# Refining a helical minibinder against a CarD family transcriptional regulator

The surface this minibinder covers on its target, a CarD family transcriptional regulator, has two parts. Strands and loops form one side and helices form the other, and both mix exposed hydrophobic side chains with charged ones.

Target sequence: MYTVGDKVVYPMHGAGVIEKIEEKKILGETRKYYILKLPCGDMKVMIPVENSNDVGVREIISEEELKGVLSALKDDSSQMPSNWNRRYRENMEKLKTGDVMEVAEVVRNLVRMDRQKKLSTGEKKMLTNAKQILLSEIILVRDIGQNEANDIIDRAI

Starting binder, 65 residues: SIEEEIEFIKEDIEITLEILENLKKQVYKYGNYEAAVKYEYYYSFYEFDMEVLEELLIEQEEAEQ

The predicted pose of the binder on its target:
């Protein structure tokens, strides 16, 4: 259970601060939702209060864990299928977990492929999303601005 | 090709829609309201793929002009 002010990560959406709890009617049922405010722009997403852990919601990582993430960004790219179809599905599975190390792996590998202009349209959109996810968590862990967080990611890869 | 990317994304969308339909059935037919939480989770993957498809369709139209 989370409270207002808690900093959490929602898979596919990124890290944010719980702003409030509201009721919404979804699939004929009224349920409580955390309203998560993301640090970039004025974007808000809803997280179901009930069973939020079942969909991978977690607290933001520690500074020590973030150092490990940045170290992983420096590692050599992991092997990916040559076929863009399989790459898209494998990378999407990693993002669906919400695991910060898997998100970092996706960002690292796709950034390096993008530098070689080898990404499909779907992969370019996936990179944009994955980078925003990672960026949002760094912003909240270190309490820094978007530009500084983006520089940290770019320098690590 | 653009056409191959479109067909791939459509297939991925259909897979996700089947998951969403099964979760909806769990809610309405079997009263498994915890499945509603998972429905919203998988719906975000459907939304992402729909955005990719939209971009591909725009690219296809532009290439045909």
């Amino acid at each position: 259970m989370y409270t207002v002010g808690d900093k959490v990560v929602y898979p596919m959406h990124g890290a944010g601060v719980i702003e409030k709890i509201e009721e919404k009617k979804i699939l004929g049922e009224t349920r409580k939702y955390y309203i998560l405010k993301l640090p970039c722009g004025d974007m808000k997403v809803m997280i179901p209060v009930e069973n939020s852990n079942d969909v991978g919601v977690r607290e933001i990582i520690s500074e020590e864990e973030l150092k490990g993430v940045l170290s992983a960004l420096k590692d050599d790219s992991s092997q990916m299928p040559s076929n863009w179809n399989r790459r898209y599905r494998e990378n999407m599975e990693k993002l669906k977990t919400g695991d910060v190390m898997e998100v970092a792996e996706v960002v690292r590998n796709l950034v390096r492929m993008d530098r070689q202009k080898k990404l499909s349209t779907g992969e370019k959109k996936m990179l944009t999303n994955a980078k925003q996810i990672l960026l949002s968590e760094i912003i909240l862990v270190r309490d820094i601005g978007q530009n500084e967080a983006n520089d940290i990611i770019d320098r690590a890869i | 090709s653009i056409e191959e990317e479109i067909e791939f994304i459509k297939e991925d969308i259909e897979i996700t829609l089947e998951i969403l339909e099964n979760l909806k059935k769990q809610v309405y037919k079997y009263g498994n309201y915890e499945a509603a939480v998972k429905y919203e989770y998988y719906y975000s993957f459907y939304e992402f793929d729909m955005e990719v498809l939209e971009e591909l369709l725009i690219e296809q139209e532009e290439a045909e002009q």

The binder's first helix sets Phe8 against target Trp84 and Tyr88 and, farther along, meets target Leu27. Its second helix runs from target Pro48 past Met12 to Thr121 and Lys125.

All structures and outcomes here are computed, not measured, with each effect judged by comparing predicted interfaces. Each design adds replacements to the running best, initially the starting binder, and they carry forward only if it comes out ahead.

## p.Phe8Ile + p.Tyr41Ile

This design is predicted to bind far worse. In the running best, binder Phe8 lies against target Trp84, Asn85, Tyr88 and Arg89, while binder Tyr41 covers target Pro11 and Val55. Isoleucine probably cannot replace these broad rings, but the variant has no reliable placement to inspect.

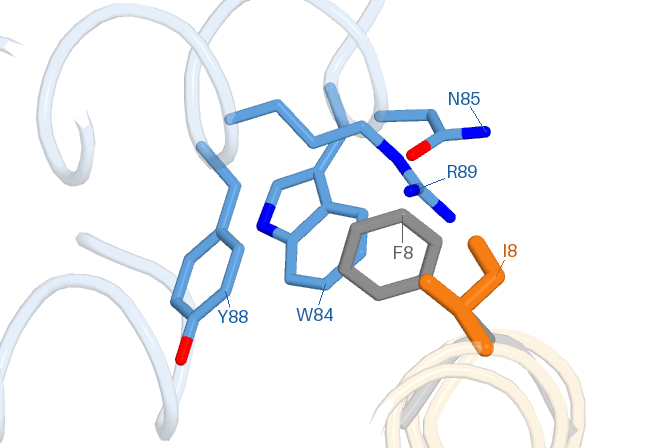
Binder p.Phe8Ile, with the old side chain gray and the new one orange, beside target Trp84, Asn85, Tyr88 and Arg89 in blue. Here and below, any dashes link polar atoms that lie close in one sampled model; the description keeps to bonds found in a majority of the models.

## p.Glu34Asp + p.Glu40Tyr

The pair comes out about level in the prediction and is not kept. Binder Asp34 hydrogen-bonds to target Asn51, which the glutamate simply touched. Binder Tyr40 gives up a hydrogen bond to target Tyr33 but reaches target Pro48, so gains and losses may cancel.

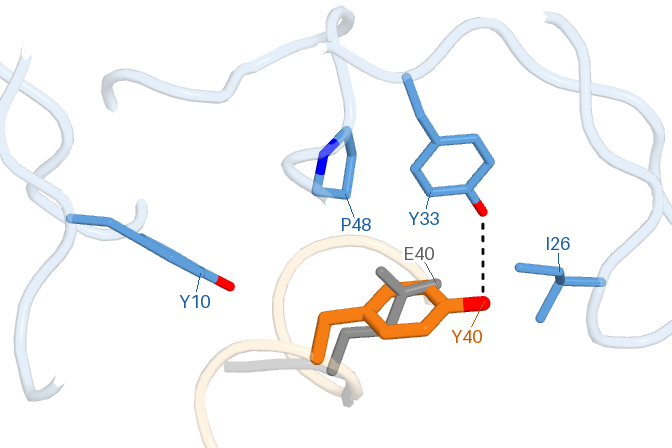
Binder p.Glu40Tyr near target Tyr10, Ile26, Tyr33 and Pro48.

## p.Glu34Met + p.Phe48Arg

In the prediction, this design falls far behind, with no dependable binding geometry. Binder Phe48 normally nestles among target Met12, Tyr88, Met92, Lys125, Met126 and Asn129. A positive charge plausibly suits that largely greasy site badly, although the replacement at binder position 34 may contribute.

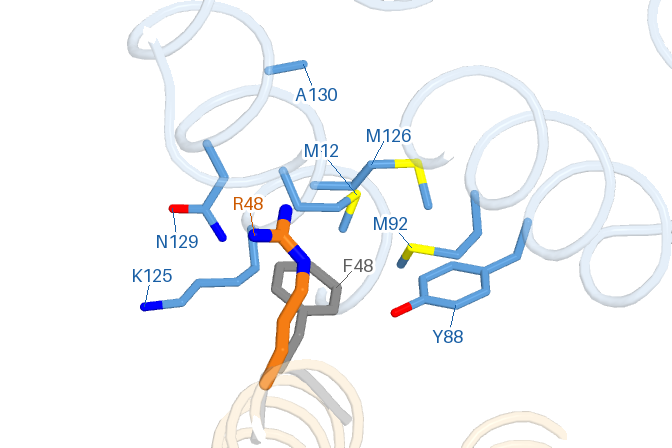
Binder p.Phe48Arg among target Met12, Tyr88, Met92, Lys125 and Met126.

## p.Tyr33Arg + p.Phe45Trp

These replacements are predicted to bind worse. Binder Tyr33 touched target Glu29 and Arg31, whereas arginine finds no lasting partner. Binder Trp45 leaves target Met12 for Arg89, Met92 and Glu93, perhaps because it is too large for the phenylalanine's place. Binder Glu40 also loses its hydrogen bond to target Tyr33.

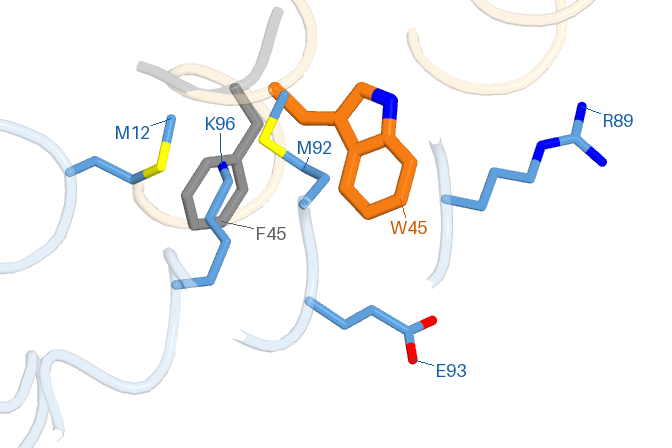
Binder p.Phe45Trp with target Met12, Arg89, Met92, Glu93 and Lys96.

## p.Glu34Asp + p.Ser44Glu

The prediction puts this design behind. Binder Asp34 forms a salt bridge with target Arg31 but sits near the like-charged target Glu50. Binder Glu44 presses on target His13, which serine only grazed. Repulsion, or the cost of stripping water from the new carboxylate, may outweigh the added contacts.

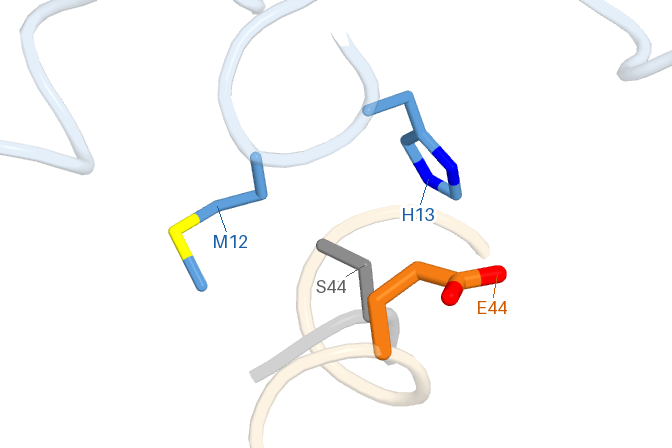
Binder p.Ser44Glu beside target Met12 and His13.

## p.Val37Leu + p.Leu56Tyr

Much worse binding is predicted here. Binder Leu37 keeps the valine's contacts with target Pro48 and Asn51 but loses target Val55. Binder Tyr56 adds a hydrogen bond to the backbone of target Gly122, while binder Glu40 and Glu59 lose packing. The larger side chains may unseat the second helix.

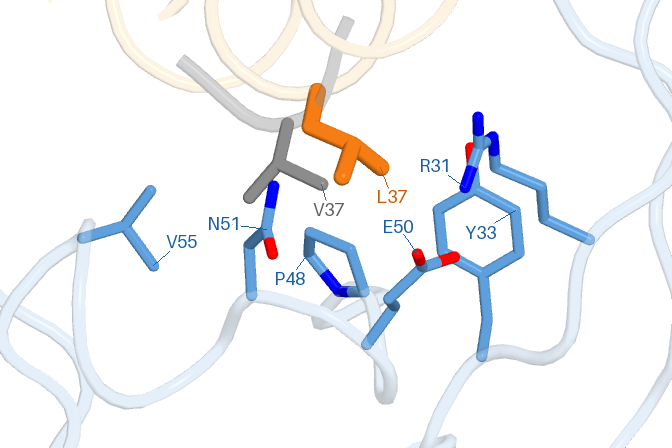
Binder p.Val37Leu near target Pro48, Asn51 and Val55.

## p.Phe48Tyr + p.Glu55Gln

This pair comes out far behind in the prediction, and its position on the target is uncertain. Tyrosine would bring a hydroxyl into the methionine-rich surroundings of binder Phe48, which is probably costly. The glutamine also removes a negative charge near target Lys125, so the cause is not isolated.

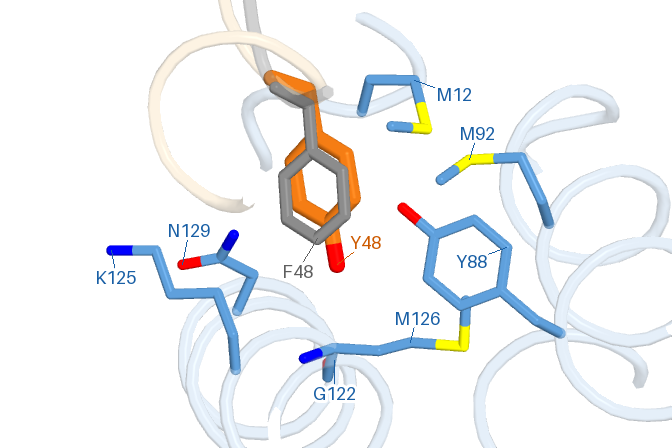
Binder p.Phe48Tyr among target Met12, Tyr88, Met92 and Met126.

## p.Ile9Met + p.Leu56Arg

The design is predicted to bind much worse and cannot be placed with confidence. Originally, binder Ile9 rests on target Tyr88 and binder Leu56 on target Thr121. Longer, more flexible side chains, one of them charged, may serve these compact contacts poorly.

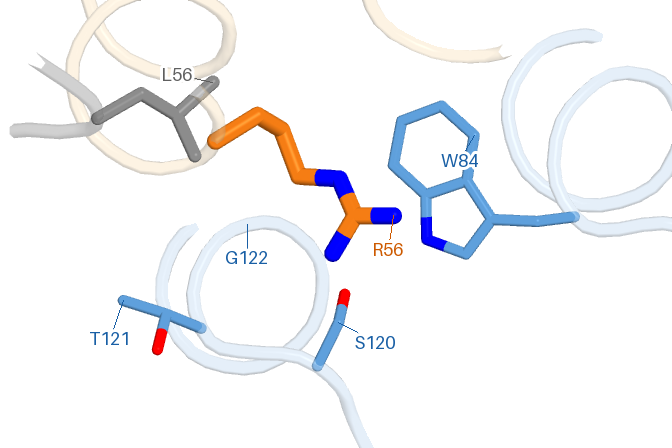
Binder p.Leu56Arg near target Trp84, Ser120, Thr121 and Gly122.

## p.Val37Glu + p.Phe45Leu

Together these land far behind in the prediction. Binder Glu37 gains a salt bridge to target Arg31, but leaves target Val55 and approaches the negative target Glu50. Binder Leu45 keeps the phenylalanine's partners, making the new charge the likelier cause. The salt bridge from binder Asp12 to target Arg89 also disappears.

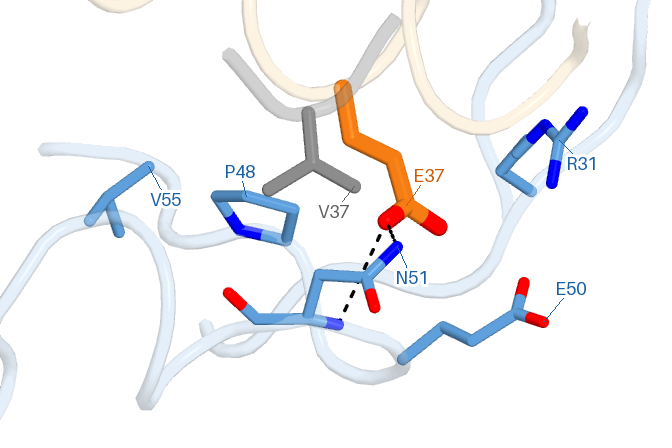
Binder p.Val37Glu with target Arg31, Pro48, Glu50, Asn51 and Val55.

## p.Ile9Glu + p.Asp49Trp

Predicted binding is far worse, and no trustworthy arrangement emerges. Both positions meet target Tyr88 in the running best, binder Ile9 by packing and binder Asp49 by a hydrogen bond. Making the former charged and the latter bulky probably spoils both interactions.

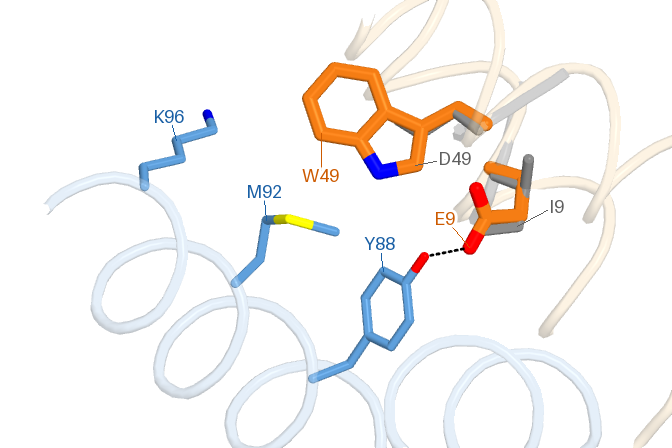
Binder p.Ile9Glu + p.Asp49Trp near target Tyr88, Met92 and Lys96.

## p.Lys38Glu + p.Phe45Trp

This design trails the running best in the prediction. Binder Lys38 hardly reached the target, whereas glutamate forms a salt bridge with target Lys96. However, binder Trp45 again abandons target Met12, and contacts with target Ile26, Leu27 and Tyr33 are lost. The new charge pair apparently cannot compensate.

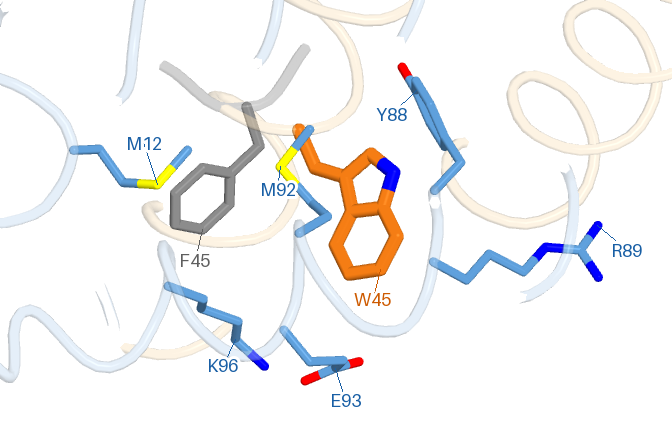
Binder p.Phe45Trp beside target Met12, Arg89, Met92, Glu93 and Lys96.

## p.Tyr41Phe + p.Val52Met

The combination is predicted to bind far worse. Binder Phe41 stays on target Pro11 and Val55, without the tyrosine's hydrogen bond to the backbone of target Lys96. Binder Met52 extends to target Tyr88 and Met126, both partners of binder Phe48, which loses contact with target Lys125. The methionine may be crowding its neighbour.

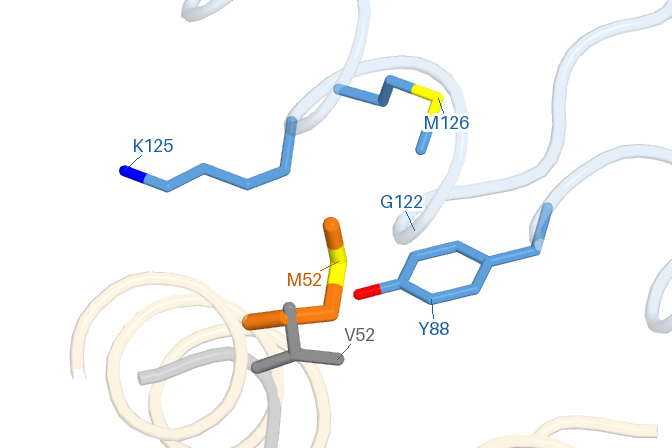
Binder p.Val52Met against target Tyr88, Gly122, Lys125 and Met126.

## p.Phe45Val + p.Glu51Arg

Here the prediction is for worse binding. Binder Val45 still touches target Lys96 but seems too short to reach target Met12. Binder Arg51, like the glutamate before it, only brushes target Lys125, though a positive charge there may be unwelcome.

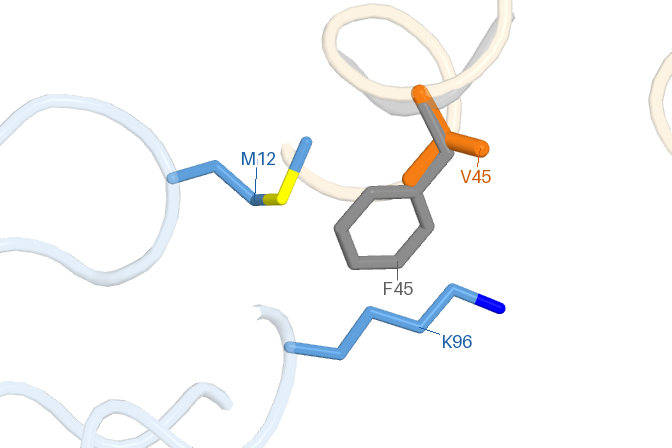
Binder p.Phe45Val beside target Met12 and Lys96.

## p.Phe8Gln + p.Ile15Tyr

This design finishes far behind in the prediction, without a convincing fit to the target. Binder Ile15 only skims target Arg89, so the likelier problem is exchanging binder Phe8, which meets target Trp84 and Tyr88, for a polar amide.

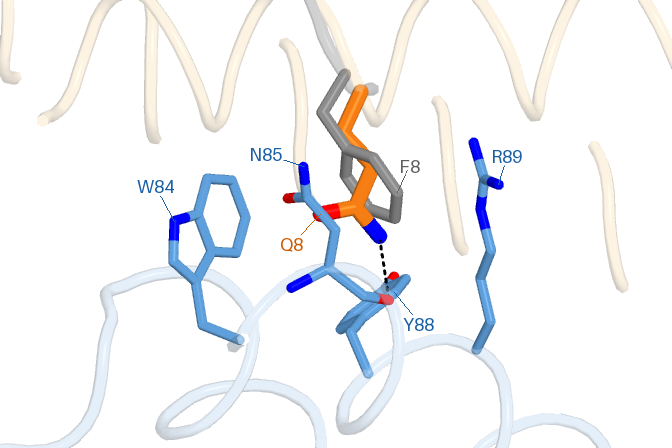
Binder p.Phe8Gln near target Trp84, Asn85, Tyr88 and Arg89.

## p.Glu34Ala + p.Tyr41Phe

This design is predicted to bind better and becomes the running best. Binder Phe41 gives up the hydrogen bond to the backbone of target Lys96, but now lies against that residue and target Tyr10 and Met12, as well as Pro11 and Val55. Binder Ala34 largely withdraws from target Asn51 and removes a negative charge near target Asp54. Closer packing and less repulsion could both help. Phenylalanine also appeared in a losing pair, so it cannot take sole credit.

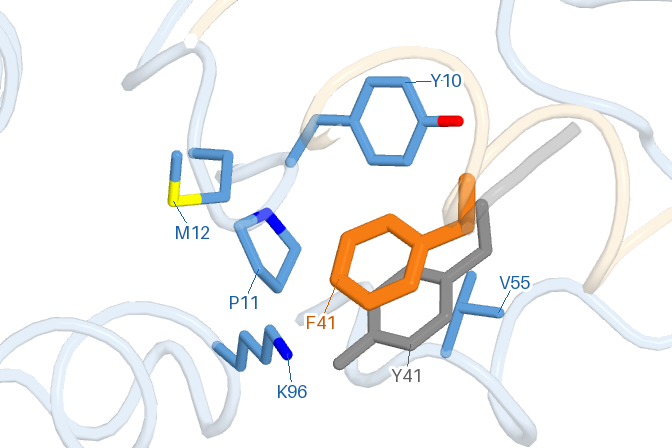
Binder p.Tyr41Phe among target Tyr10, Pro11, Met12, Val55 and Lys96.

## p.Phe8Gln + p.Phe45Asp

Against the new running best, this pair is predicted to bind far worse, and its placement is unreliable. Binder Phe8 covered target Trp84 and Tyr88, and binder Phe45 covered target Met12 and Lys96. Polar replacements presumably remove hydrophobic packing from both helices at once.

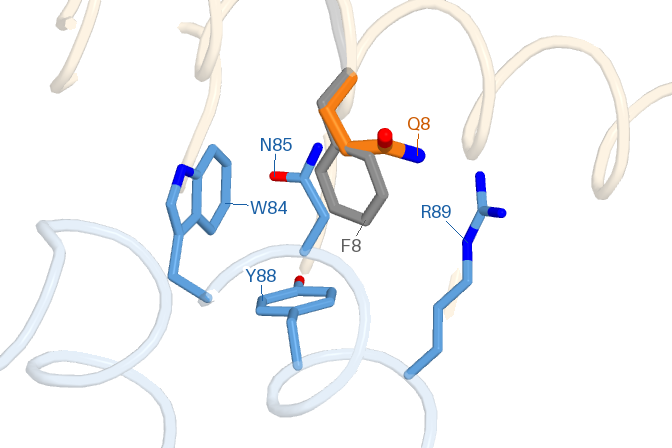
Binder p.Phe8Gln, laid onto the earlier design's pose, near target Trp84, Asn85, Tyr88 and Arg89.

## p.Phe45Ile + p.Glu55Leu

The pair comes out ahead in the prediction and is carried forward. Binder Ile45 keeps the ring's contacts with target Met12 and Lys96. Binder Leu55 meets target Thr121 and Lys125, where the glutamate in the running best met only Thr121, and may suit the lysine's hydrocarbon stem. Elsewhere, binder Ala36, Glu40 and Glu51 gain packing, while binder Phe41 leaves target Tyr10. Either replacement could be responsible.

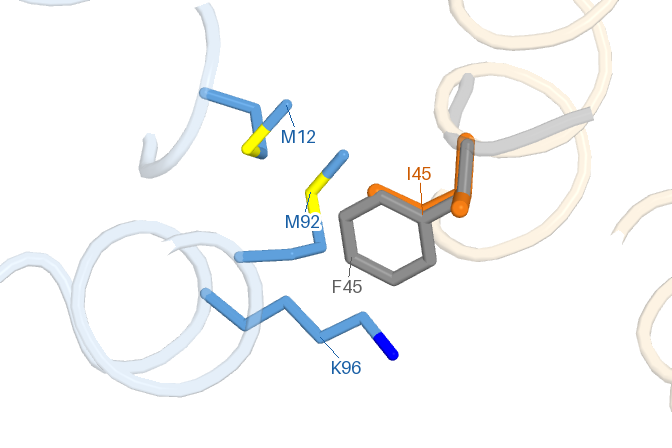
Binder p.Phe45Ile beside target Met12, Met92 and Lys96.

## p.Glu34Ala + p.Tyr41Phe + p.Phe45Ile + p.Glu55Leu

The overall best design carries these four replacements. It is predicted to bind far better than the starting binder, and its interface is modelled with confidence.

Final binder: SIEEEIEFIKEDIEITLEILENLKKQVYKYGNYAAAVKYEFYYSIYEFDMEVLELLLIEQEEAEQ

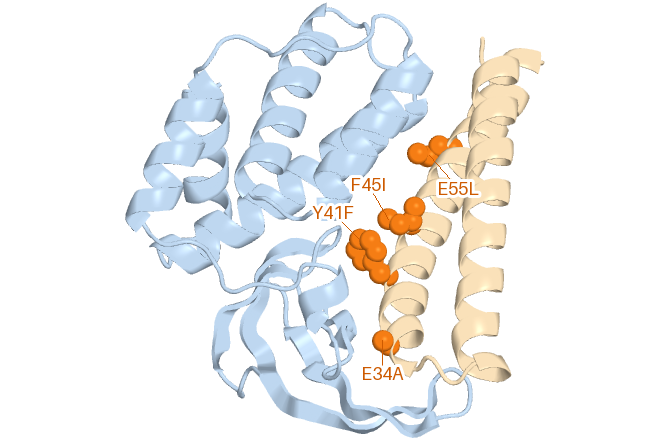
The whole final complex, with the target pale blue, the binder pale orange and the side chains that differ from the start as orange spheres.

## What this target wants from a binder

The predictions favor two phenylalanine anchors: binder Phe8 against target Trp84 and Tyr88, and binder Phe48 against target Tyr88, Met92 and Met126. Along the second helix, they favor a compact valine at binder position 37, phenylalanine at 41, and a hydrophobic side chain such as isoleucine at 45 that spans target Met12 and Lys96. Binder Val52, Leu55 and Leu56 provide modestly sized aliphatic cover around target Thr121 and Lys125, and a small, neutral alanine suits binder position 34.

Polar contacts complete the modelled interface. Binder Asp12 and Glu51 pair with target Arg89 and Lys125, respectively, and binder Asp49 hydrogen-bonds to target Tyr88, on which binder Ile9 also rests.

Because replacements came in pairs, rules for single positions remain inferences. With that caution, the predictions argue against smaller or more polar anchors, charge at binder positions 9 and 37, extra bulk at 37, 49, 52 and 56, and tryptophan, valine or aspartate at 45. They generally favor preserving a close hydrophobic fit over gaining a salt bridge at its expense.